Student: An arginine reaches out from a helix of the target, a cytosolic Streptococcus protein or one domain of it, beside a patch of greasy side chains. The binder is a nanobody, numbered sequentially along its chain.

Target: MDITNFIPSQRQAMLERFQQVEALGLGAVRIELKVANPVGIIYECYIMSGENYFSDQAVVSFRILYEKDLDRISLDVVDIPGRSSLSNYLQLLEIFEGLQHYLNREFAKVKNT

Starting nanobody: QVQLQESGGGLVQAGGSLRLSCAASGRTISNYVMGWFRQAPGKEREFVAAISRSGSGTKYVDSVKGRFTISRDNSKNTVYLEMNSLKPEDTAVYYCGAIDPFQSSRFRLDNADYWGQGTQVTVSS

A model of the two together, with the target as the first chain:
Amino acid sequence: MDITNFIPSQRQAMLERFQQVEALGLGAVRIELKVANPVGIIYECYIMSGENYFSDQAVVSFRILYEKDLDRISLDVVDIPGRSSLSNYLQLLEIFEGLQHYLNREFAKVKNT
Amino acid sequence: QVQLQESGGGLVQAGGSLRLSCAASGRTISNYVMGWFRQAPGKEREFVAAISRSGSGTKYVDSVKGRFTISRDNSKNTVYLEMNSLKPEDTAVYYCGAIDPFQSSRFRLDNADYWGQGTQVTVSS
Repeated sequence: MDITNFIPSQRQAMLERFQQVEALGLGAVRIELKVANPVGIIYECYIMSGENYFSDQAVVSFRILYEKDLDRISLDVVDIPGRSSLSNYLQLLEIFEGLQHYLNREFAKVKNT
Repeated sequence: QVQLQESGGGLVQAGGSLRLSCAASGRTISNYVMGWFRQAPGKEREFVAAISRSGSGTKYVDSVKGRFTISRDNSKNTVYLEMNSLKPEDTAVYYCGAIDPFQSSRFRLDNADYWGQGTQVTVSS
């Protein structure tokens, strides 16, 4: 299974982790698909305060991308200074690092099938 | 596939109220941003209101702010639009739409991935 089919196959697992973000009061995740071609898949996951879900003012964002040269999924962080507490930021980072580890473990199981 | 069916439209006098419902089937709507849109004769479909997956965030077009309220009940797989203080310019076919973040290349409120059939709202003067 290649990366372009793998990431969509993980839709429910990703959504469960995004629901965890909201359940912990850390915000709501707004997702945008930026790239879905042979170069790789990039999702930008914007963390929004609840009432600002539709605004352009994310609290912080995480980028989930495919690194072709390493054949692995990586996590980038785009911090927006002054919009999140350190405690909230560290909890978000733990959740998204856990998602990255999960995705790479599942991809390793299927990428040569 | 999510299938959407609107209901609750009709004829109402100016100043009146209507409540639209959008019942979903096929899949739960808990994973979708839901929206209401409307299309008047001879005009392009326009955004009316949207609600985040949990219901914690809402957005409205300026012309309906304070008069319309969007809500959702994920346990009933249903989205609502409560329309108060209706005006003749609110006359349109109202559509329910579902926005799937995993199918969209960018977040948008001017389109949806799945659409209902629409329900007519007519406000007489």

How do they meet?

Tutor: The arginine, R11, shares the site's helical side with M14, L15, F18 and E22. Target strands supply V29 through L33 and Y43, and a loop supplies Y53 and F54. The nanobody's CDR1 touches the helical side and the loop, while CDR2 and CDR3 also reach the strands. All structures and binding changes here are computed by a model, not measured. Each round is compared with the reference, the best design so far.

Student: The first mutation is R53->W in CDR2, where the arginine hydrogen-bonds to the backbone of target V29. What happens?

Tutor: It is predicted to boost binding and joins the reference. W53 lies against target L15 and F18, whose nonpolar surface probably suits a broad ring. Binder N31 and F102 gain hydrogen bonds to target R11 and Y43, while V33 and P101 loosen against target Y53 and I31.

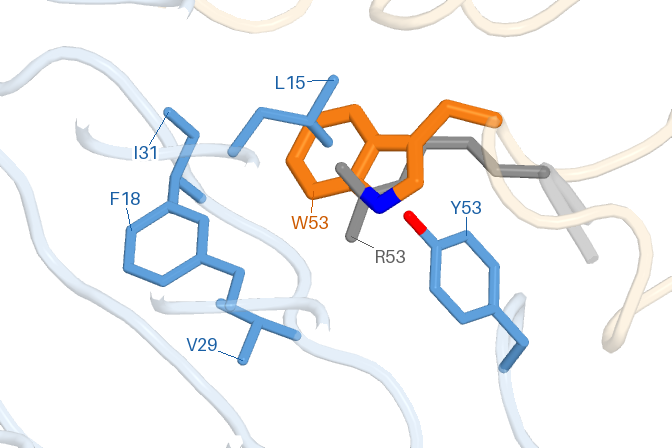
R53->W near target L15, F18 and V29, with the old side chain gray, the new one orange and target residues blue. Each close-up shows one of several predicted models, with close polar atoms joined by dashes; some don't hold up in repeat predictions, and the text doesn't count them.

Student: Next are F102->L and S105->V in CDR3. F102 rests against target R11, M14, I31 and Y43, and S105 grazes the strand around L33.

Tutor: The pair ranks worse. L102 trades target M14 for P8, and V105 remains peripheral. The backbone hydrogen bond between binder S104 and target L33 disappears, as does N31's bond to R11. Those losses may explain it, but either mutation could be responsible.

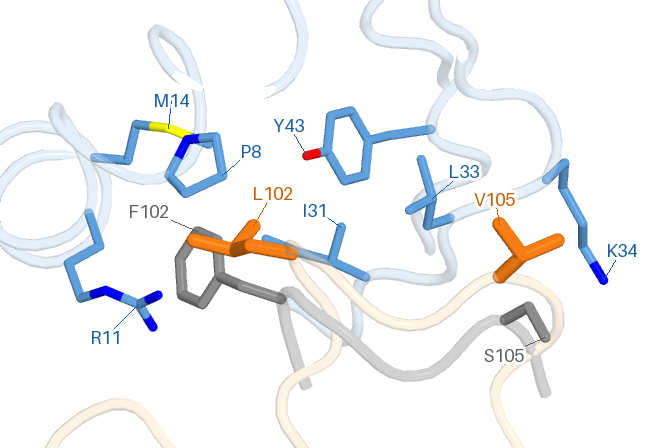
F102->L and S105->V beside target R11, M14, I31, L33 and Y43.

Student: What about D100->M? That CDR3 aspartate forms a salt bridge with target R11.

Tutor: Predicted binding is far weaker, and the model cannot place the nanobody reliably. Methionine has no charge to offer arginine, so the salt bridge may be an anchor.

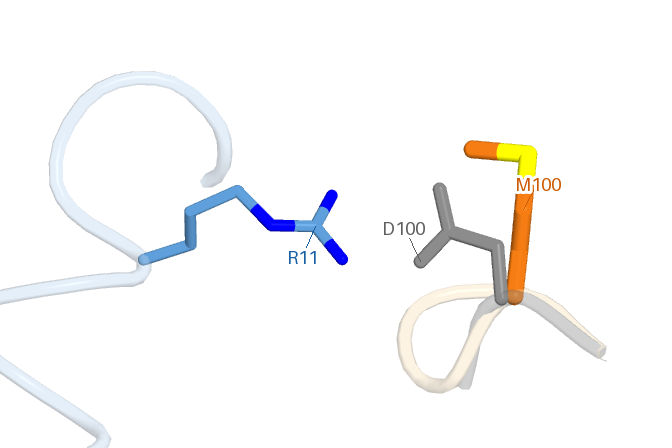
D100->M by target R11, overlaid on the earlier pose.

Student: And Y32->H in CDR1 with P101->G in CDR3? Y32 only brushes target R11, and P101 brushes I31, L33 and Y43.

Tutor: This scores far below the reference, with no dependable pose. Such light contacts explain little. Swapping rigid proline for glycine might loosen CDR3, or the tyrosine might support the loops.

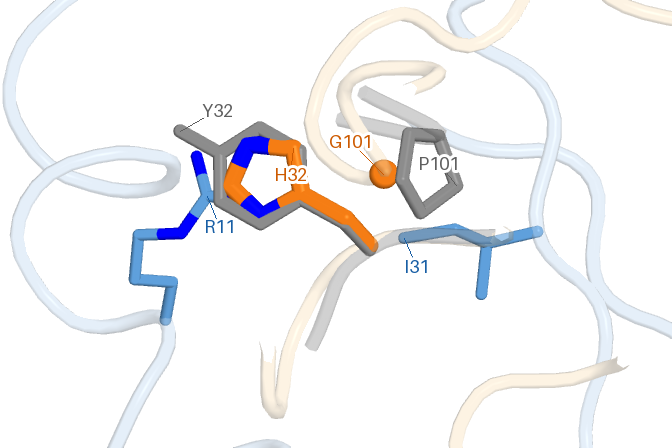
Y32->H and P101->G near target R11 and I31, overlaid on the earlier pose.

Student: In CDR2, S56 hydrogen-bonds to target E22, and G57 skims G50, Y53 and F54. How do S56->N and G57->V fare?

Tutor: They are predicted to diminish binding. N56 keeps the hydrogen bond and V57 presses more closely on the target loop, so the contacts don't explain the drop. Perhaps this turn needs glycine's backbone freedom.

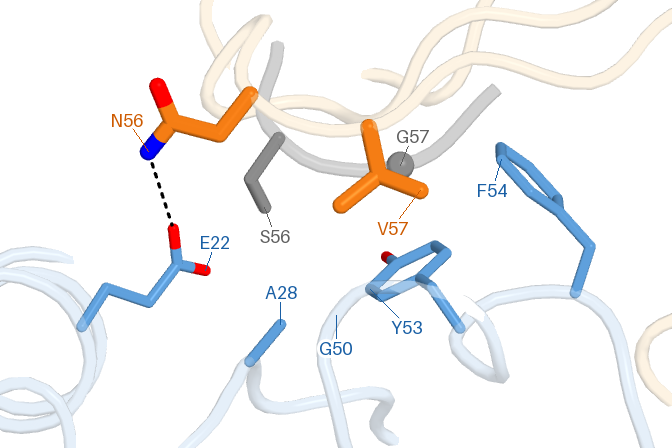
S56->N and G57->V with target E22, G50, Y53 and F54.

Student: Now N31->D with S56->A. N31, in CDR1, hydrogen-bonds to target R11 and touches L15, while S56 has its bond to E22.

Tutor: The ranking is essentially unchanged, so the reference stays. D31 makes a salt bridge with R11 and still touches L15, but A56 lacks the hydroxyl that reached E22. A gain and a loss may cancel, or neither may matter much.

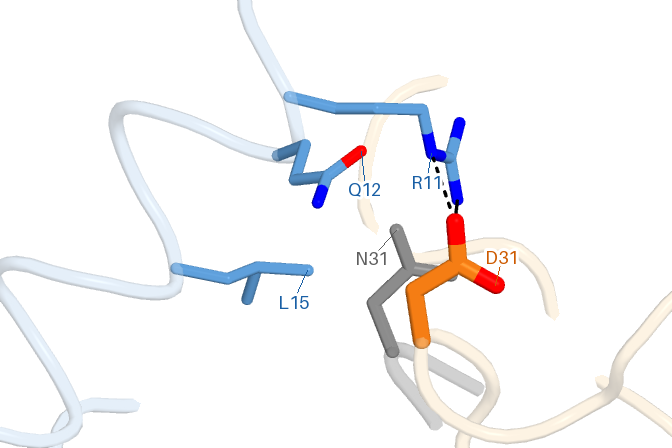
N31->D beside target R11, Q12 and L15.

Student: What of Y32->T and V33->T in CDR1? Y32 lies at the fringe of target R11, and V33 sits against F54.

Tutor: They rank far worse, and the binding mode becomes uncertain. Threonine could put an unwelcome hydroxyl beside F54, though losing the tyrosine could matter just as much.

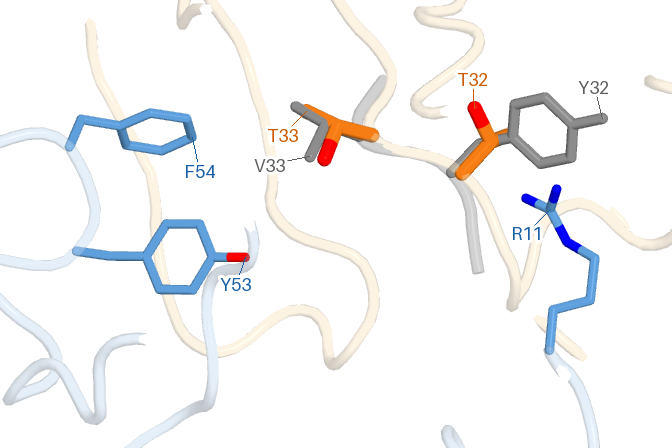
Y32->T and V33->T near target R11, Y53 and F54, overlaid on the earlier pose.

Student: D100->G returns to the aspartate paired with target R11. How does it compare?

Tutor: It is predicted to diminish binding sharply, leaving no trustworthy pose. A long neutral side chain and no side chain fare alike, which points to the missing carboxylate.

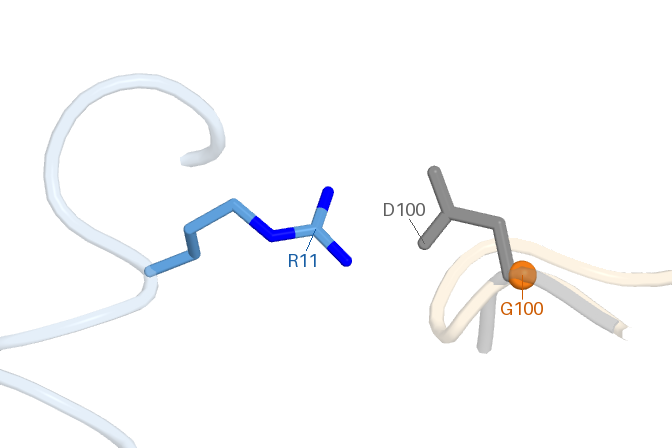
D100->G by target R11, overlaid on the earlier pose.

Student: Then come F102->S and F107->V in CDR3. F102 contacts target R11, M14, I31 and Y43, and F107 covers R30 and F54.

Tutor: Predicted binding is much weaker, with no settled placement. Removing both rings probably strips away too much nonpolar contact, although their shares can't be separated.

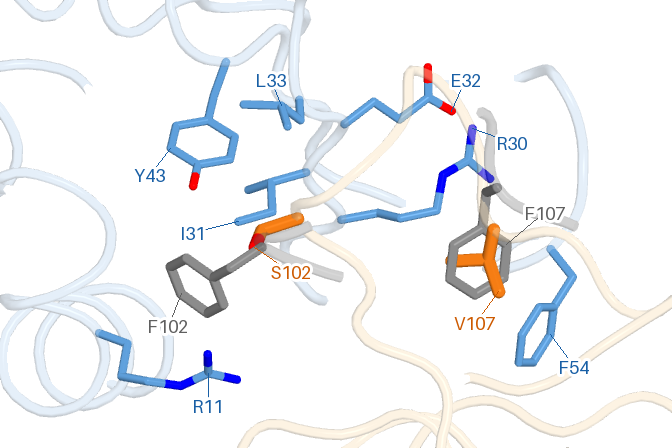
F102->S and F107->V among target R11, R30, I31, Y43 and F54, overlaid on the earlier pose.

Student: S56->I and D100->E alter the partners of target E22 and R11, respectively. What is the result?

Tutor: The variant scores far below the reference. I56 leans on target A28 instead of bonding to E22, E100 finds no lasting partner, and N31 loses its bond to R11. Glutamate keeps the charge, so its extra length may spoil the geometry, but the isoleucine could contribute too.

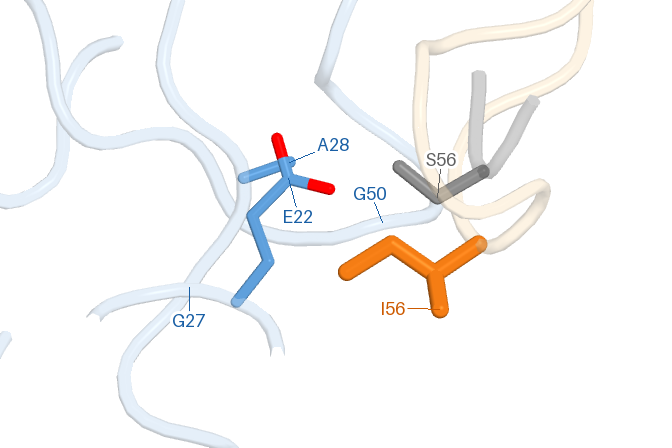
S56->I beside target E22, A28 and G50.

Student: How about V33->I with P101->L? V33 touches target F54, while P101 only skims I31, L33 and Y43.

Tutor: This pair ranks better, and both mutations enter the reference. I33 reaches target Y53 as well as F54, and L101 settles against R30 and I31. Binder W53, F102 and Q103 add contacts with target Y53, F18 and R11, respectively, although N31 loses its hydrogen bond. Modestly larger nonpolar side chains seem to fill spare room, with the credit shared.

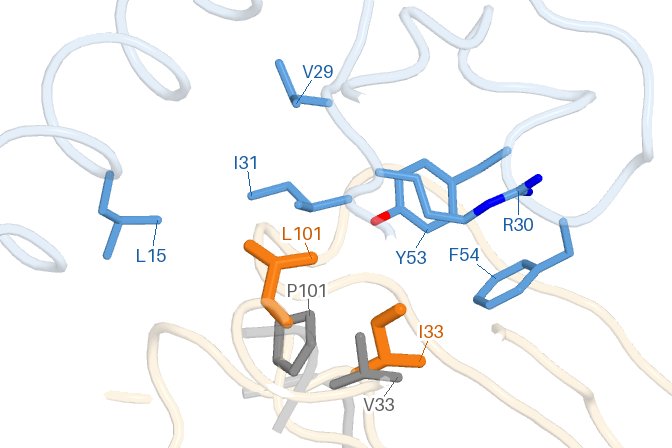
V33->I and P101->L with target R30, I31, Y53 and F54.

Student: Next, L101->W and L109->Y in CDR3. L101 lies against target R30 and I31, and L109 against F54.

Tutor: They rank far worse, and no convincing pose emerges. One or both rings may be too bulky for spaces that accommodate leucine.

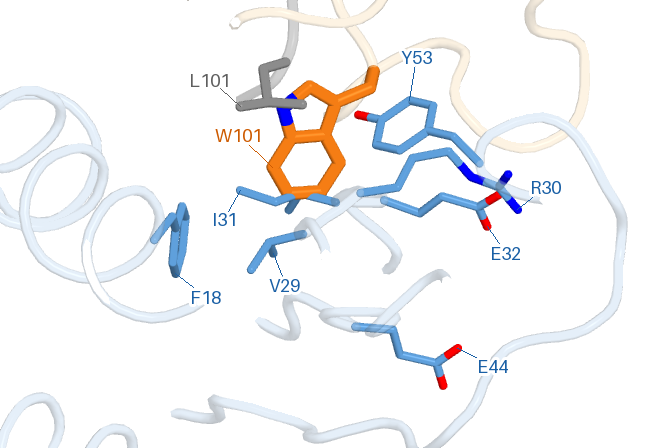
L101->W near target R30, I31 and Y53, overlaid on the earlier pose.

Student: What does F102->L do alone? The ring now contacts target R11, M14, F18 and I31, and its backbone bonds to Y43.

Tutor: It is predicted to diminish binding greatly. L102 touches R11, L15, I31 and Y43 but loses M14, F18 and the backbone bond. Binder W53 loses contact with target Y53 and a hydrogen bond it has to V29 in this reference, and Q103 leaves R11. With these neighbors, the smaller side chain seems to underfill the patch.

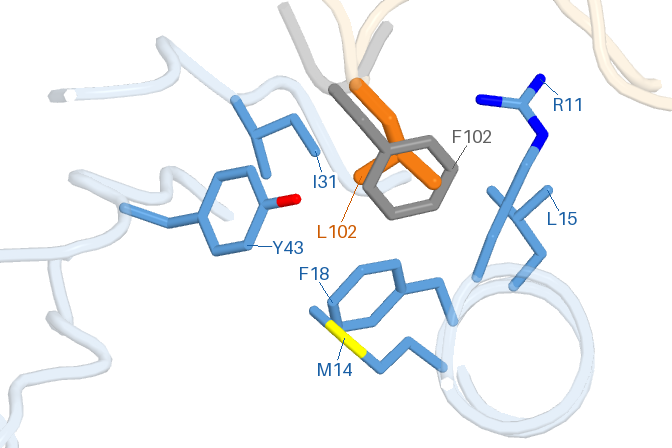
F102->L among target R11, M14, L15, F18, I31 and Y43.

Student: And S56->I with F102->Q, replacing the serine bonded to target E22 and the ring between M14, F18 and I31?

Tutor: Predicted binding is far weaker, and the placement is unreliable. A polar amide probably suits that greasy patch poorly, and isoleucine cannot hydrogen-bond to E22 through its side chain.

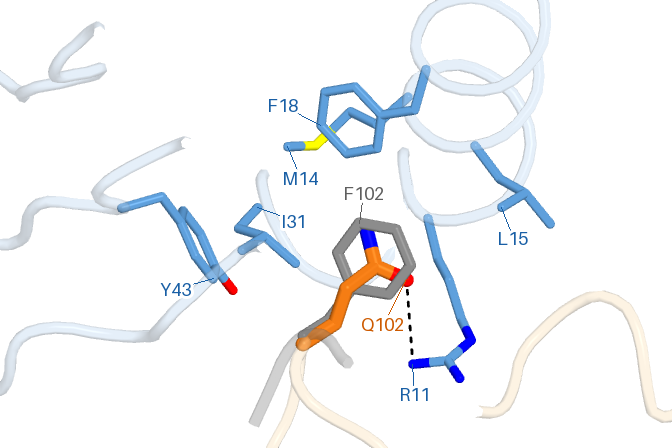
F102->Q near target R11, M14, F18, I31 and Y43.

Student: S52, in CDR2, rests on target Y53, and F107 on R30 and F54. What follows from S52->D and F107->S?

Tutor: The design scores far below the reference and has no well-defined pose. Burying a charge beside Y53 could be costly, as could uncovering F54.

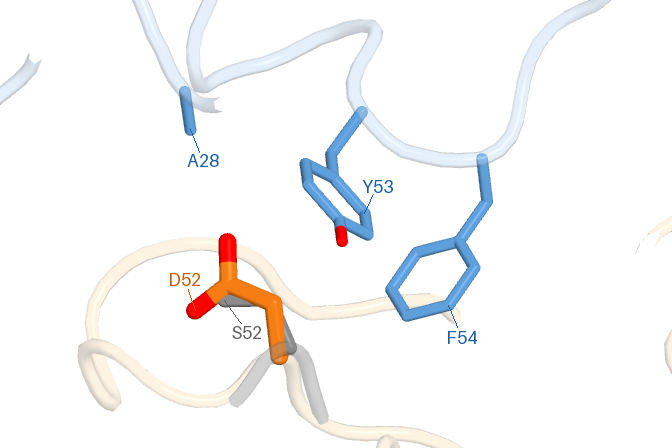
S52->D near target A28, Y53 and F54, overlaid on the earlier pose.

Student: Now I51->M accompanies F102->L. I51, in CDR2, scarcely reaches target F54, and F102 occupies the patch by M14, F18 and I31.

Tutor: That ranks far worse. M51 stays marginal, and L102 keeps the backbone bond to Y43 but shifts from M14 and F18 toward L15. Binder R27 and N31 pick up target R11 as Q103 lets go. The patch again looks underfilled.

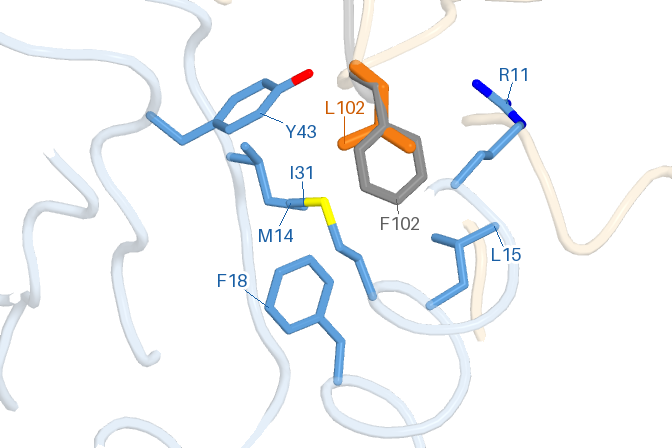
F102->L with target M14, L15, F18, I31 and Y43.

Student: What about N31->L, where the asparagine now just rests against target L15?

Tutor: It scores about level with the reference and is not kept. L31 contacts R11 instead, and binder F107 gains target E32. Meanwhile W53, F102 and Q103 lose target Y53, F18 and R11, respectively, so the changes may balance.

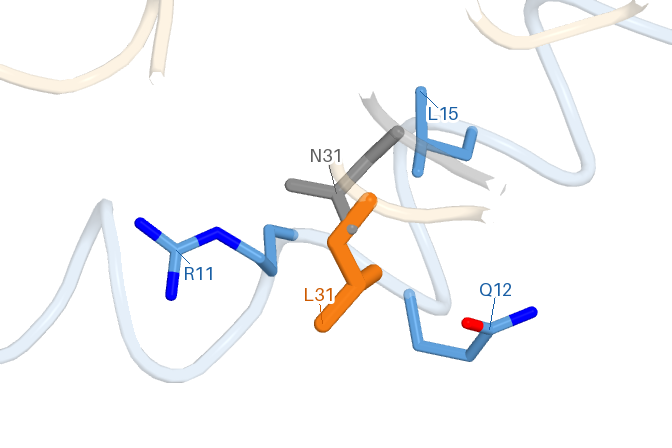
N31->L beside target R11, Q12 and L15.

Student: And N31->L together with F102->L? N31 touches target L15, and F102 touches R11, M14, F18 and I31.

Tutor: Predicted binding is far stronger, and this becomes the reference. L31 spans R11, L15 and F18, while L102 holds R11, M14, I31 and the backbone bond to Y43. Binder R27 and S30 gain target R11 and L15, and Q103 loses R11. Neither mutation helps alone, so they appear to cooperate: the smaller residue at 102 may let L31 reach F18 and cover what the ring vacates.

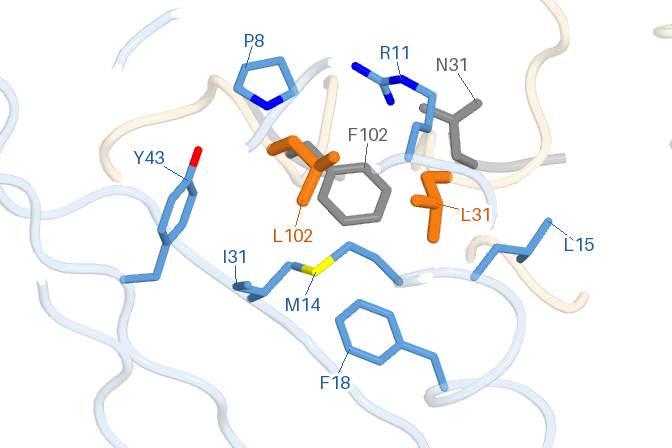
N31->L and F102->L among target R11, M14, L15, F18, I31 and Y43.

Student: Which design is best overall?

Tutor: That last one, carrying N31->L, V33->I, R53->W, P101->L and F102->L. It ranks far better than the start, and its interface is predicted with confidence.

Final nanobody: QVQLQESGGGLVQAGGSLRLSCAASGRTISLYIMGWFRQAPGKEREFVAAISWSGSGTKYVDSVKGRFTISRDNSKNTVYLEMNSLKPEDTAVYYCGAIDLLQSSRFRLDNADYWGQGTQVTVSS

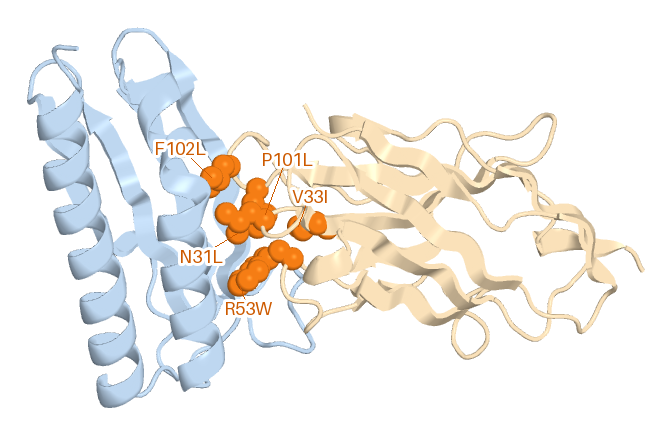
The final complex, with the target pale blue, the binder pale orange and side chains that differ from the start as orange spheres.

Student: So what does this target want from a binder?

Tutor: The predictions favor aspartate at binder position 100, paired with target R11, amid close nonpolar packing. Binder W53, L31 and L102 cover the target's M14, L15 and F18 patch. Position 102 favors phenylalanine when 31 is asparagine, and leucine when 31 is leucine too. Binder L101 meets target I31, while I33, F107 and L109 surround target F54, though the support for these comes from contacts and paired mutations. At the edges, binder S54 and S56 hydrogen-bond to target E22, and the CDR3 backbone bonds to L33, E32 and Y43.

The predictions argue most clearly against replacing D100, or shrinking F102 without a compensating neighbor. More tentatively, they disfavor polar side chains at binder positions 33 and 102, a charge at 52, small residues at 107, large rings at 101 and 109, and replacing Y32 or G57.